User: A tryptophan lies among the aromatic side chains of a site on a Sphingomonadales peptidyl-prolyl cis-trans isomerase. What does a nanobody need to bind there?

The target is: MKKALTIFAALSFAIPAAAQDGPEAGAAGSLAWHNNQQSALHILSAADGWHRLEGGVMFRRIAGGGTGPAPTVADEVTLHYTGSFTDGEVFDNSVSRGEPATFPLSRLVEGWQIAVPYMGVGDTAEIVIPAEKAYGLDGRGPIPGGATLLFTIELLGVPSKGV

The starting nanobody is: EVQLLESGGGEVQPGGSLRLSCAASGFTIGNYNMSWYRQAPGKQREWVSIITGDGYINYAESVKGRFTISRDNAKNTLYLQMSSLRAEDTAVYYCARIKILVKIQNDRLIDYWGQGTLVTVKP

The two are predicted to dock like this:
Amino acid sequence: MKKALTIFAALSFAIPAAAQDGPEAGAAGSLAWHNNQQSALHILSAADGWHRLEGGVMFRRIAGGGTGPAPTVADEVTLHYTGSFTDGEVFDNSVSRGEPATFPLSRLVEGWQIAVPYMGVGDTAEIVIPAEKAYGLDGRGPIPGGATLLFTIELLGVPSKGV
Amino acid sequence: EVQLLESGGGEVQPGGSLRLSCAASGFTIGNYNMSWYRQAPGKQREWVSIITGDGYINYAESVKGRFTISRDNAKNTLYLQMSSLRAEDTAVYYCARIKILVKIQNDRLIDYWGQGTLVTVKP
């Protein structure tokens, strides 16, 4: 009379230490979750190489010299990116597809419009975007309202500048 | 050529279940952000669920706990398991591939749509 209960033991890959160090988040919309989203910005320091840009967008170049051609908001940009939430969950990733994205920068989220012009072709940067420069308090479809978004962006080209 | 072909729609009683399928060709489904949308008669198309290439899953509030998105990468097929169906779930359901999530506009997230499959929940 006993059903065979197959307990699936989840063998998880160890999450990278940086992702595990992210603030603990409650359910989206809760106070704990809101505090987590704000804390993710506040823990970023100049001593660790972070620069605060317009609107509280945080920027850190992690590869490249910053000497390649830099786009303006009016340019198309060719890039690879990974986007994640503060708990480390990846919600979008062009790298795993092997297909870089080319888009008018003016059509991308405001935090990218603020940060990407600080990159030169060949750079990789980490960018942390407060909700006010992304999807605001209301969110958008799969992106919850009030979310701080973390990106790694590799700038591969600015077609209008011949690169 | 990218193609998305939905199937599995039909008529069902309230509280019933259906499983929708979306067969993809021309690309590897597991590498892309895939979603379900629906359009009820006289209403705008609305987002239902997403599964990303990295396995992030989310649902519209109206379907949480009742619908489950999944994929079978070996069959290159996206699924939507629908349960506890209600009259308000009556709609044409569309499979969609999302190009990039970080655009500033709600439109143009989708670079390919399926043709749709009708789900009717009887009154």

Reply: We can compare each variant with the best design so far, numbering residues sequentially along each chain rather than by an antibody scheme. All structures and binding effects here come from computation, not experiment.

User: The first round is N33D, in CDR1. What happens?

Reply: Predicted binding is greatly reduced. The binder's Asn33 hydrogen-bonds to the target's Asp92, and with aspartate there is no reliable model of the complex. The likely cause is repulsion between neighboring negative charges.

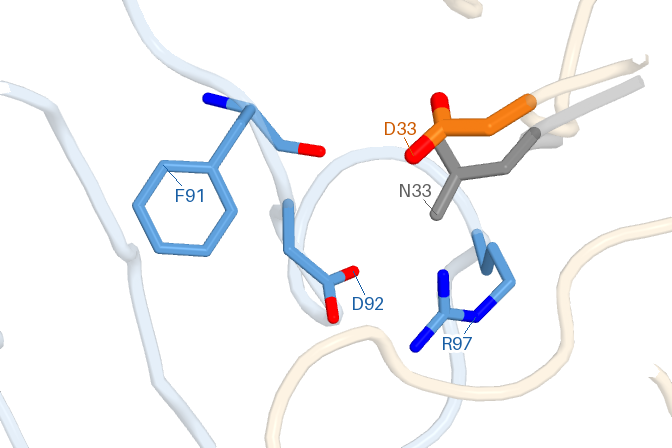
N33D is shown with the old side chain gray, the new one orange, and target residues Phe91, Asp92 and Arg97 blue. Here and below, any dashes link polar atoms that lie close in one sampled model; the text goes by what most predictions agree on, which may be fewer bonds.

User: What about T52Y with Q105E?

Reply: The pair is expected to hurt badly. Thr52 in CDR2 rests against the target's Phe91, while Gln105 in CDR3 only grazes its Arg107 and Arg140. The variant has no convincing placement. Tyrosine may be too bulky, but neither swap is tested alone.

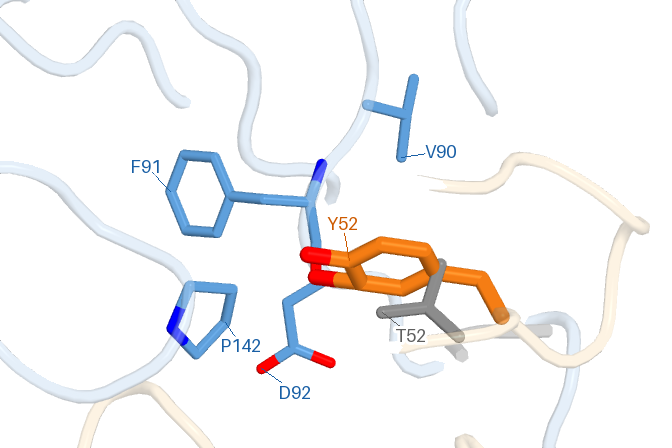
T52Y is shown beside target residues Val90, Phe91, Asp92 and Pro142.

User: And N33L with L101Y?

Reply: This variant is predicted to bind far more weakly, with no dependable pose. Leucine cannot make Asn33's side-chain hydrogen bond to the target's Asp92. In CDR3, Leu101 fits against the target's Phe91 and Asp92, where tyrosine may lack room. Either swap could be responsible.

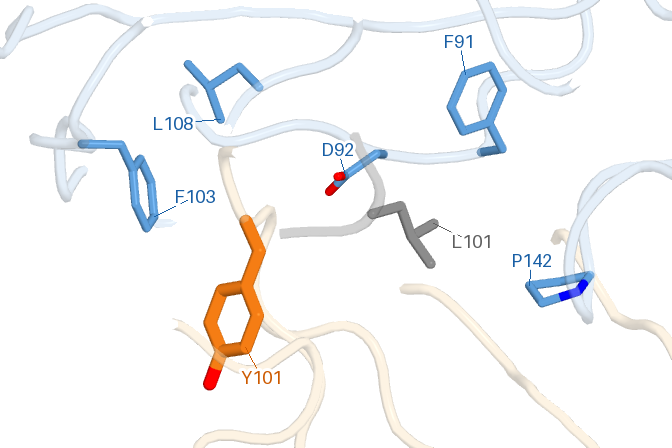
L101Y is laid onto the earlier pose, near target residues Phe91, Asp92 and Phe103.

User: How do I100P and L101I fare together?

Reply: The predicted effect is strongly negative. The binder's Ile100 lies against the target's Tyr81 and Phe103, and the backbone of neighboring Leu101 hydrogen-bonds to the target's Asp92 and Tyr135. Proline and isoleucine both restrict the backbone and might distort this stretch, though there is no trustworthy structure to show it.

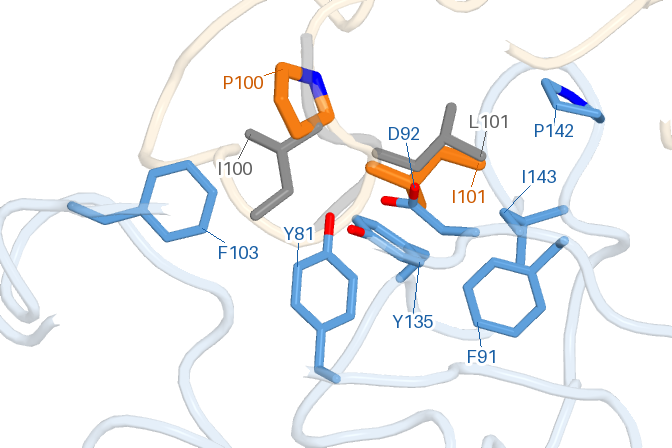
I100P and L101I appear with target residues Tyr81, Phe91, Asp92, Phe103 and Tyr135.

User: What do I100Y and D107S do?

Reply: Predicted binding is essentially unchanged, so the starting design stays. Tyr100 keeps isoleucine's contacts with the target's Tyr81 and Phe103 and reaches its Ala101. Ser107 makes a backbone hydrogen bond to the target's Arg140, which aspartate only brushes.

Elsewhere, the binder's Lys99 trades contact with the target's Phe103 for a backbone hydrogen bond to its Arg97, and the binder's Val102 loses packing against the target's Val109. These gains and losses may cancel.

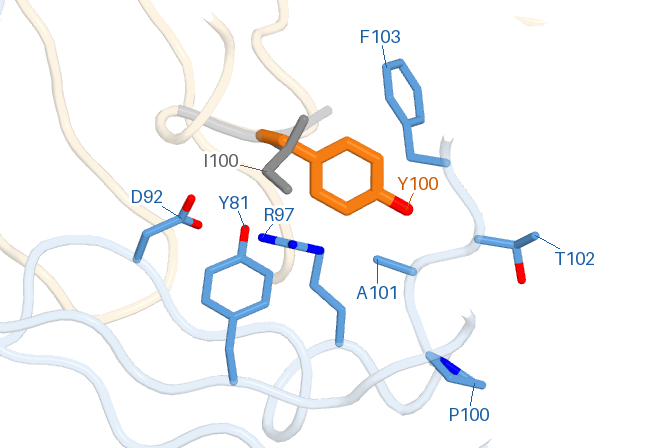
I100Y is shown with target residues Tyr81, Ala101 and Phe103.

User: And N106V, further along CDR3?

Reply: The predicted effect is about neutral, and the swap is not kept. Asn106 has a backbone hydrogen bond to the target's Arg140, whereas valine leans against that arginine, apparently an even exchange.

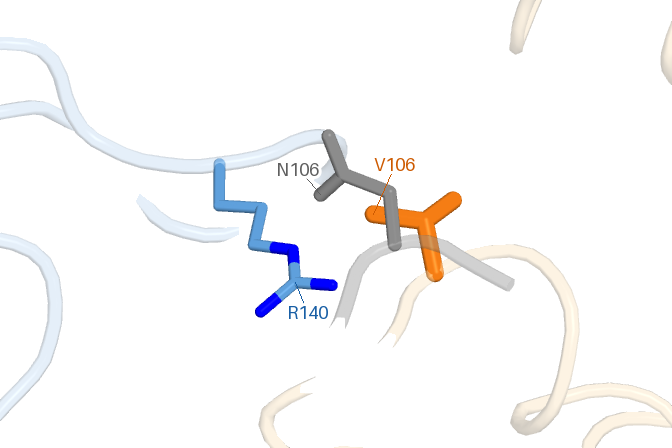
N106V is shown next to the target's Arg140.

User: What comes of I100N with L109F?

Reply: Predicted binding is improved, making this the best design so far. The binder's Leu109 touches only the target's Arg140, while Phe109 also reaches Tyr135 and Pro142 there. Asn100 stays against the target's Phe103 but leaves its Tyr81.

The binder's Leu101 also gains the target's Pro142 and Ile143, and Gln105 meets the target's Tyr135, although Val102 loses packing on the target's Val109. The broader ring plausibly covers this target loop better, but the credit belongs to the pair.

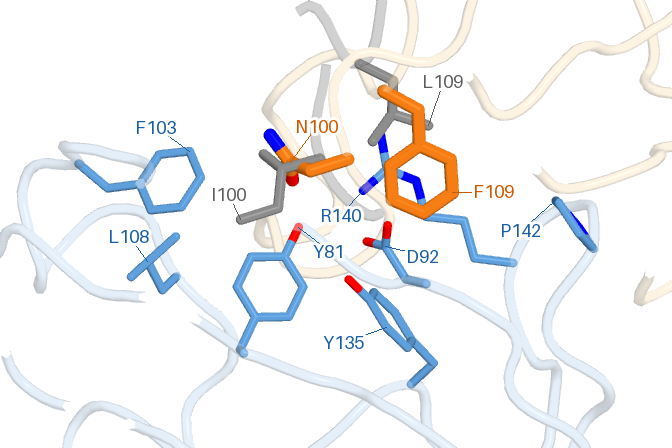
I100N and L109F appear with target residues Tyr81, Phe103, Tyr135, Arg140 and Pro142.

User: With those carried forward, what does Y56E do?

Reply: It is expected to hurt severely. Tyr56 in CDR2 lies against the target's Phe85, Glu89 and Phe91 and hydrogen-bonds to the backbone of its Pro142. No clear pose emerges with glutamate, probably because it removes both ring and hydrogen-bond donor while bringing negative charge near Glu89.

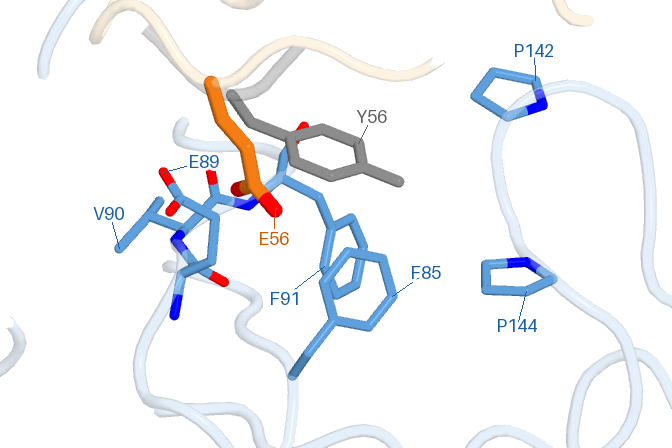
Y56E is laid onto the earlier pose, near target residues Phe85, Glu89, Phe91 and Pro142.

User: And G53D, in the same loop?

Reply: Predicted binding is sharply reduced, and the complex cannot be modelled reliably. The binder's Gly53 has no consistent target contact, so contacts do not explain this. The loop may need glycine's flexibility or small size.

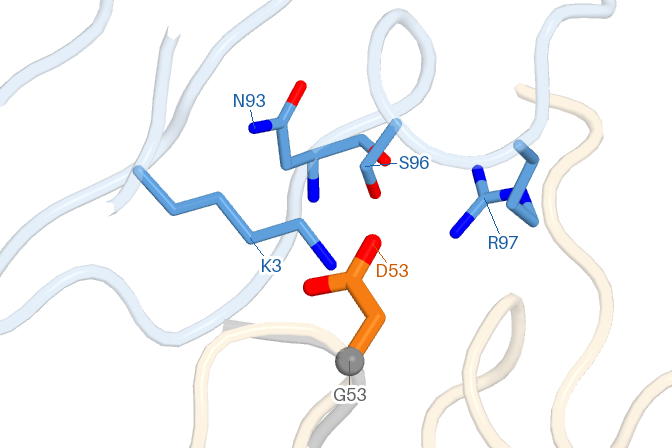
G53D is overlaid on the earlier pose, with target residues Asn93, Ser96 and Arg97.

User: What about V102Y in CDR3?

Reply: The nanobody is predicted to bind much more weakly. Its Val102 nestles among the target's Tyr81, Trp112 and Phe151, with a backbone-to-backbone hydrogen bond to the target's Val109. Tyrosine yields no credible pose, suggesting that it overfills this aromatic pocket.

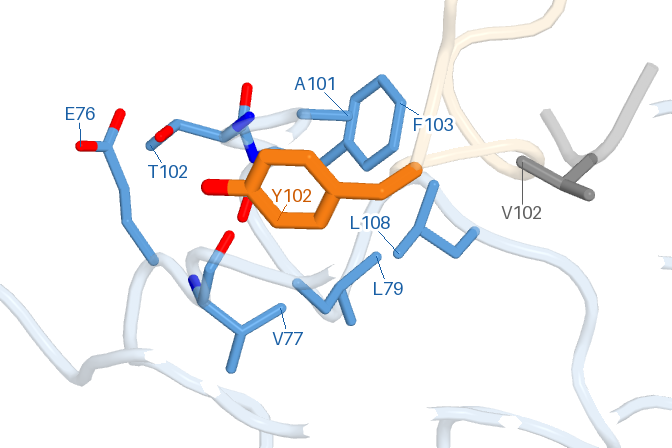
V102Y is laid onto the earlier pose, with target residues Leu79, Phe103 and Leu108.

User: How does T52L with K103I turn out?

Reply: Its predicted effect is very negative, leaving the binding pose uncertain. Before the swaps, Thr52 touches the target's Phe91, and Lys103 lies along the target's Phe103 with backbone hydrogen bonds to Tyr135 and Arg140. Both variants that enlarge binder position 52 fare poorly, but each carries another swap, so crowding there is only a possibility.

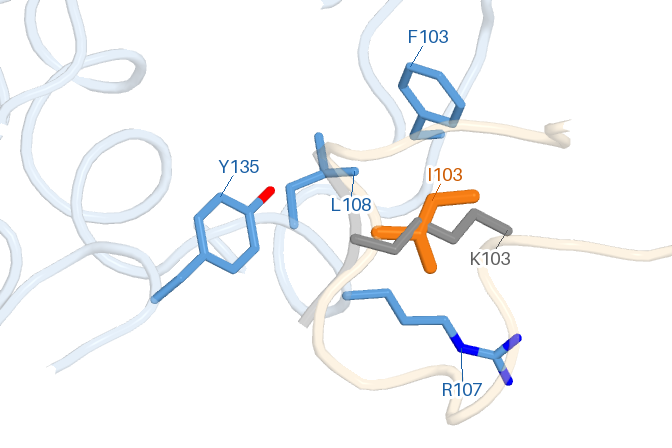
K103I is shown with target residues Phe103, Arg107, Leu108 and Tyr135.

User: What does L101I do alone?

Reply: It is expected to hurt greatly. The binder's Leu101 fits against the target's Phe91, Asp92, Pro142 and Ile143, and isoleucine gives no settled pose. The two are equal in size and both hydrophobic, so the position of the branch probably matters.

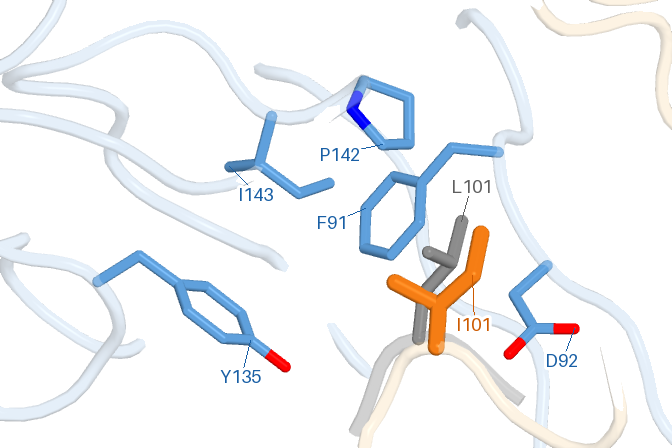
L101I appears among target residues Phe91, Asp92, Tyr135, Pro142 and Ile143.

User: And R108E in CDR3?

Reply: This variant is predicted to bind far more tightly and becomes the best design so far. The binder's Arg108 only skims the target's Arg140, whereas Glu108 forms a salt bridge with the target's Arg107. Reversing the charge near these arginines likely turns repulsion into attraction. The binder's Lys99 also gains a backbone hydrogen bond to the target's Arg97, while Gln105 leaves the target's Tyr135.

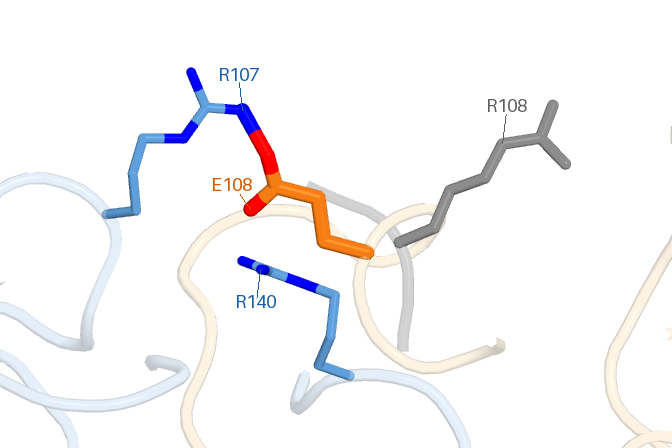
R108E is shown with the target's Arg107 and Arg140.

User: Keeping that, what about Y32W in CDR1?

Reply: Predicted binding is about the same, so tyrosine stays. Either ring rests against the target's Arg97, and the larger one seems to add nothing.

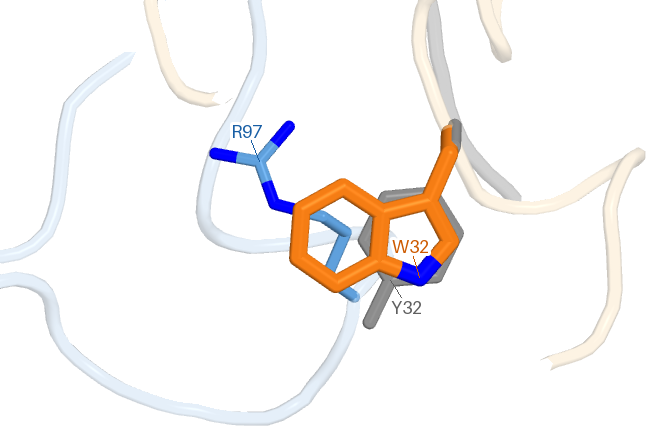
Y32W is shown beside the target's Arg97.

User: How does L101I fare with R108E in place?

Reply: Predicted binding is reduced, and leucine stays. This time there is a pose to inspect: Ile101 keeps the backbone hydrogen bonds and the packing against the target's Phe91, Asp92 and Ile143, but loses its Pro142. That loss may outweigh new hydrogen bonds from the binder's Tyr32 and Asn100 to the target's Glu99 and Tyr81, respectively.

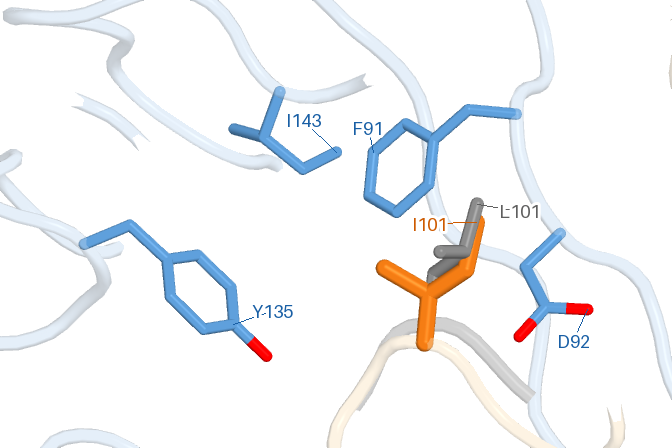
L101I is shown with the old binder laid onto the new pose, near target residues Phe91, Asp92, Tyr135 and Ile143.

User: What does N106E do?

Reply: It is expected to help, and is kept. In this design both Asn106 and Glu106 lie against the target's Arg140, and with the swap the binder's Val102 gains a backbone hydrogen bond to the target's Tyr135. Since uncharged valine makes little difference at 106 in the starting design, attraction to the arginine is a plausible reason, though no salt bridge appears.

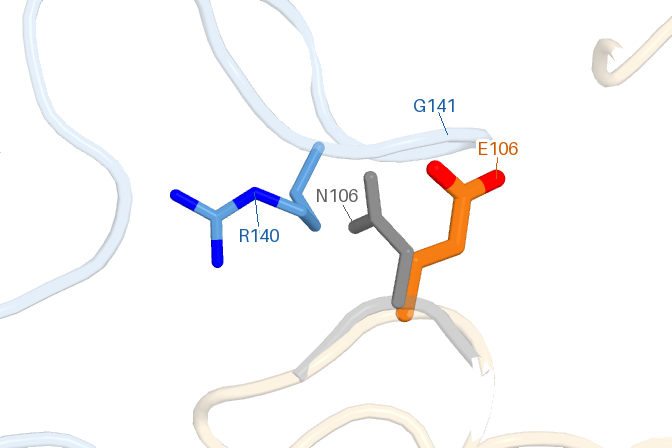
N106E is shown with the target's Arg140 and Gly141.

User: Which design comes out on top?

Reply: The one carrying I100N, N106E, R108E and L109F. It has a confidently modelled interface and is predicted to bind far more tightly than the start.

Its sequence is: EVQLLESGGGEVQPGGSLRLSCAASGFTIGNYNMSWYRQAPGKQREWVSIITGDGYINYAESVKGRFTISRDNAKNTLYLQMSSLRAEDTAVYYCARIKNLVKIQEDEFIDYWGQGTLVTVKP

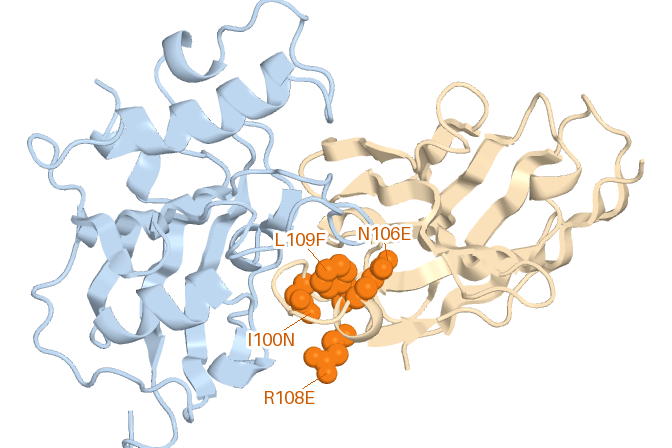
The whole final complex shows the target in pale blue, the binder in pale orange, and side chains that differ from the start as orange spheres.

User: So what does this target want from a binder?

Reply: The predictions favor a CDR3 that fits the aromatic pocket closely, anchored by backbone hydrogen bonds from binder positions 101 to 104. They favor leucine at 101 and compact valine at 102, facing the target's Trp112. Near the target's Arg107 and Arg140, they favor glutamate at binder positions 108 and 106. The binder's Phe109 is favored together with Asn100.

Outside CDR3, they favor keeping a neutral hydrogen-bonding Asn33, a small Gly53 and an aromatic Tyr56, while position 32 accepts tyrosine or tryptophan. They argue against acidic side chains at binder positions 33, 53 and 56, isoleucine at 101, and a bulky ring at 102.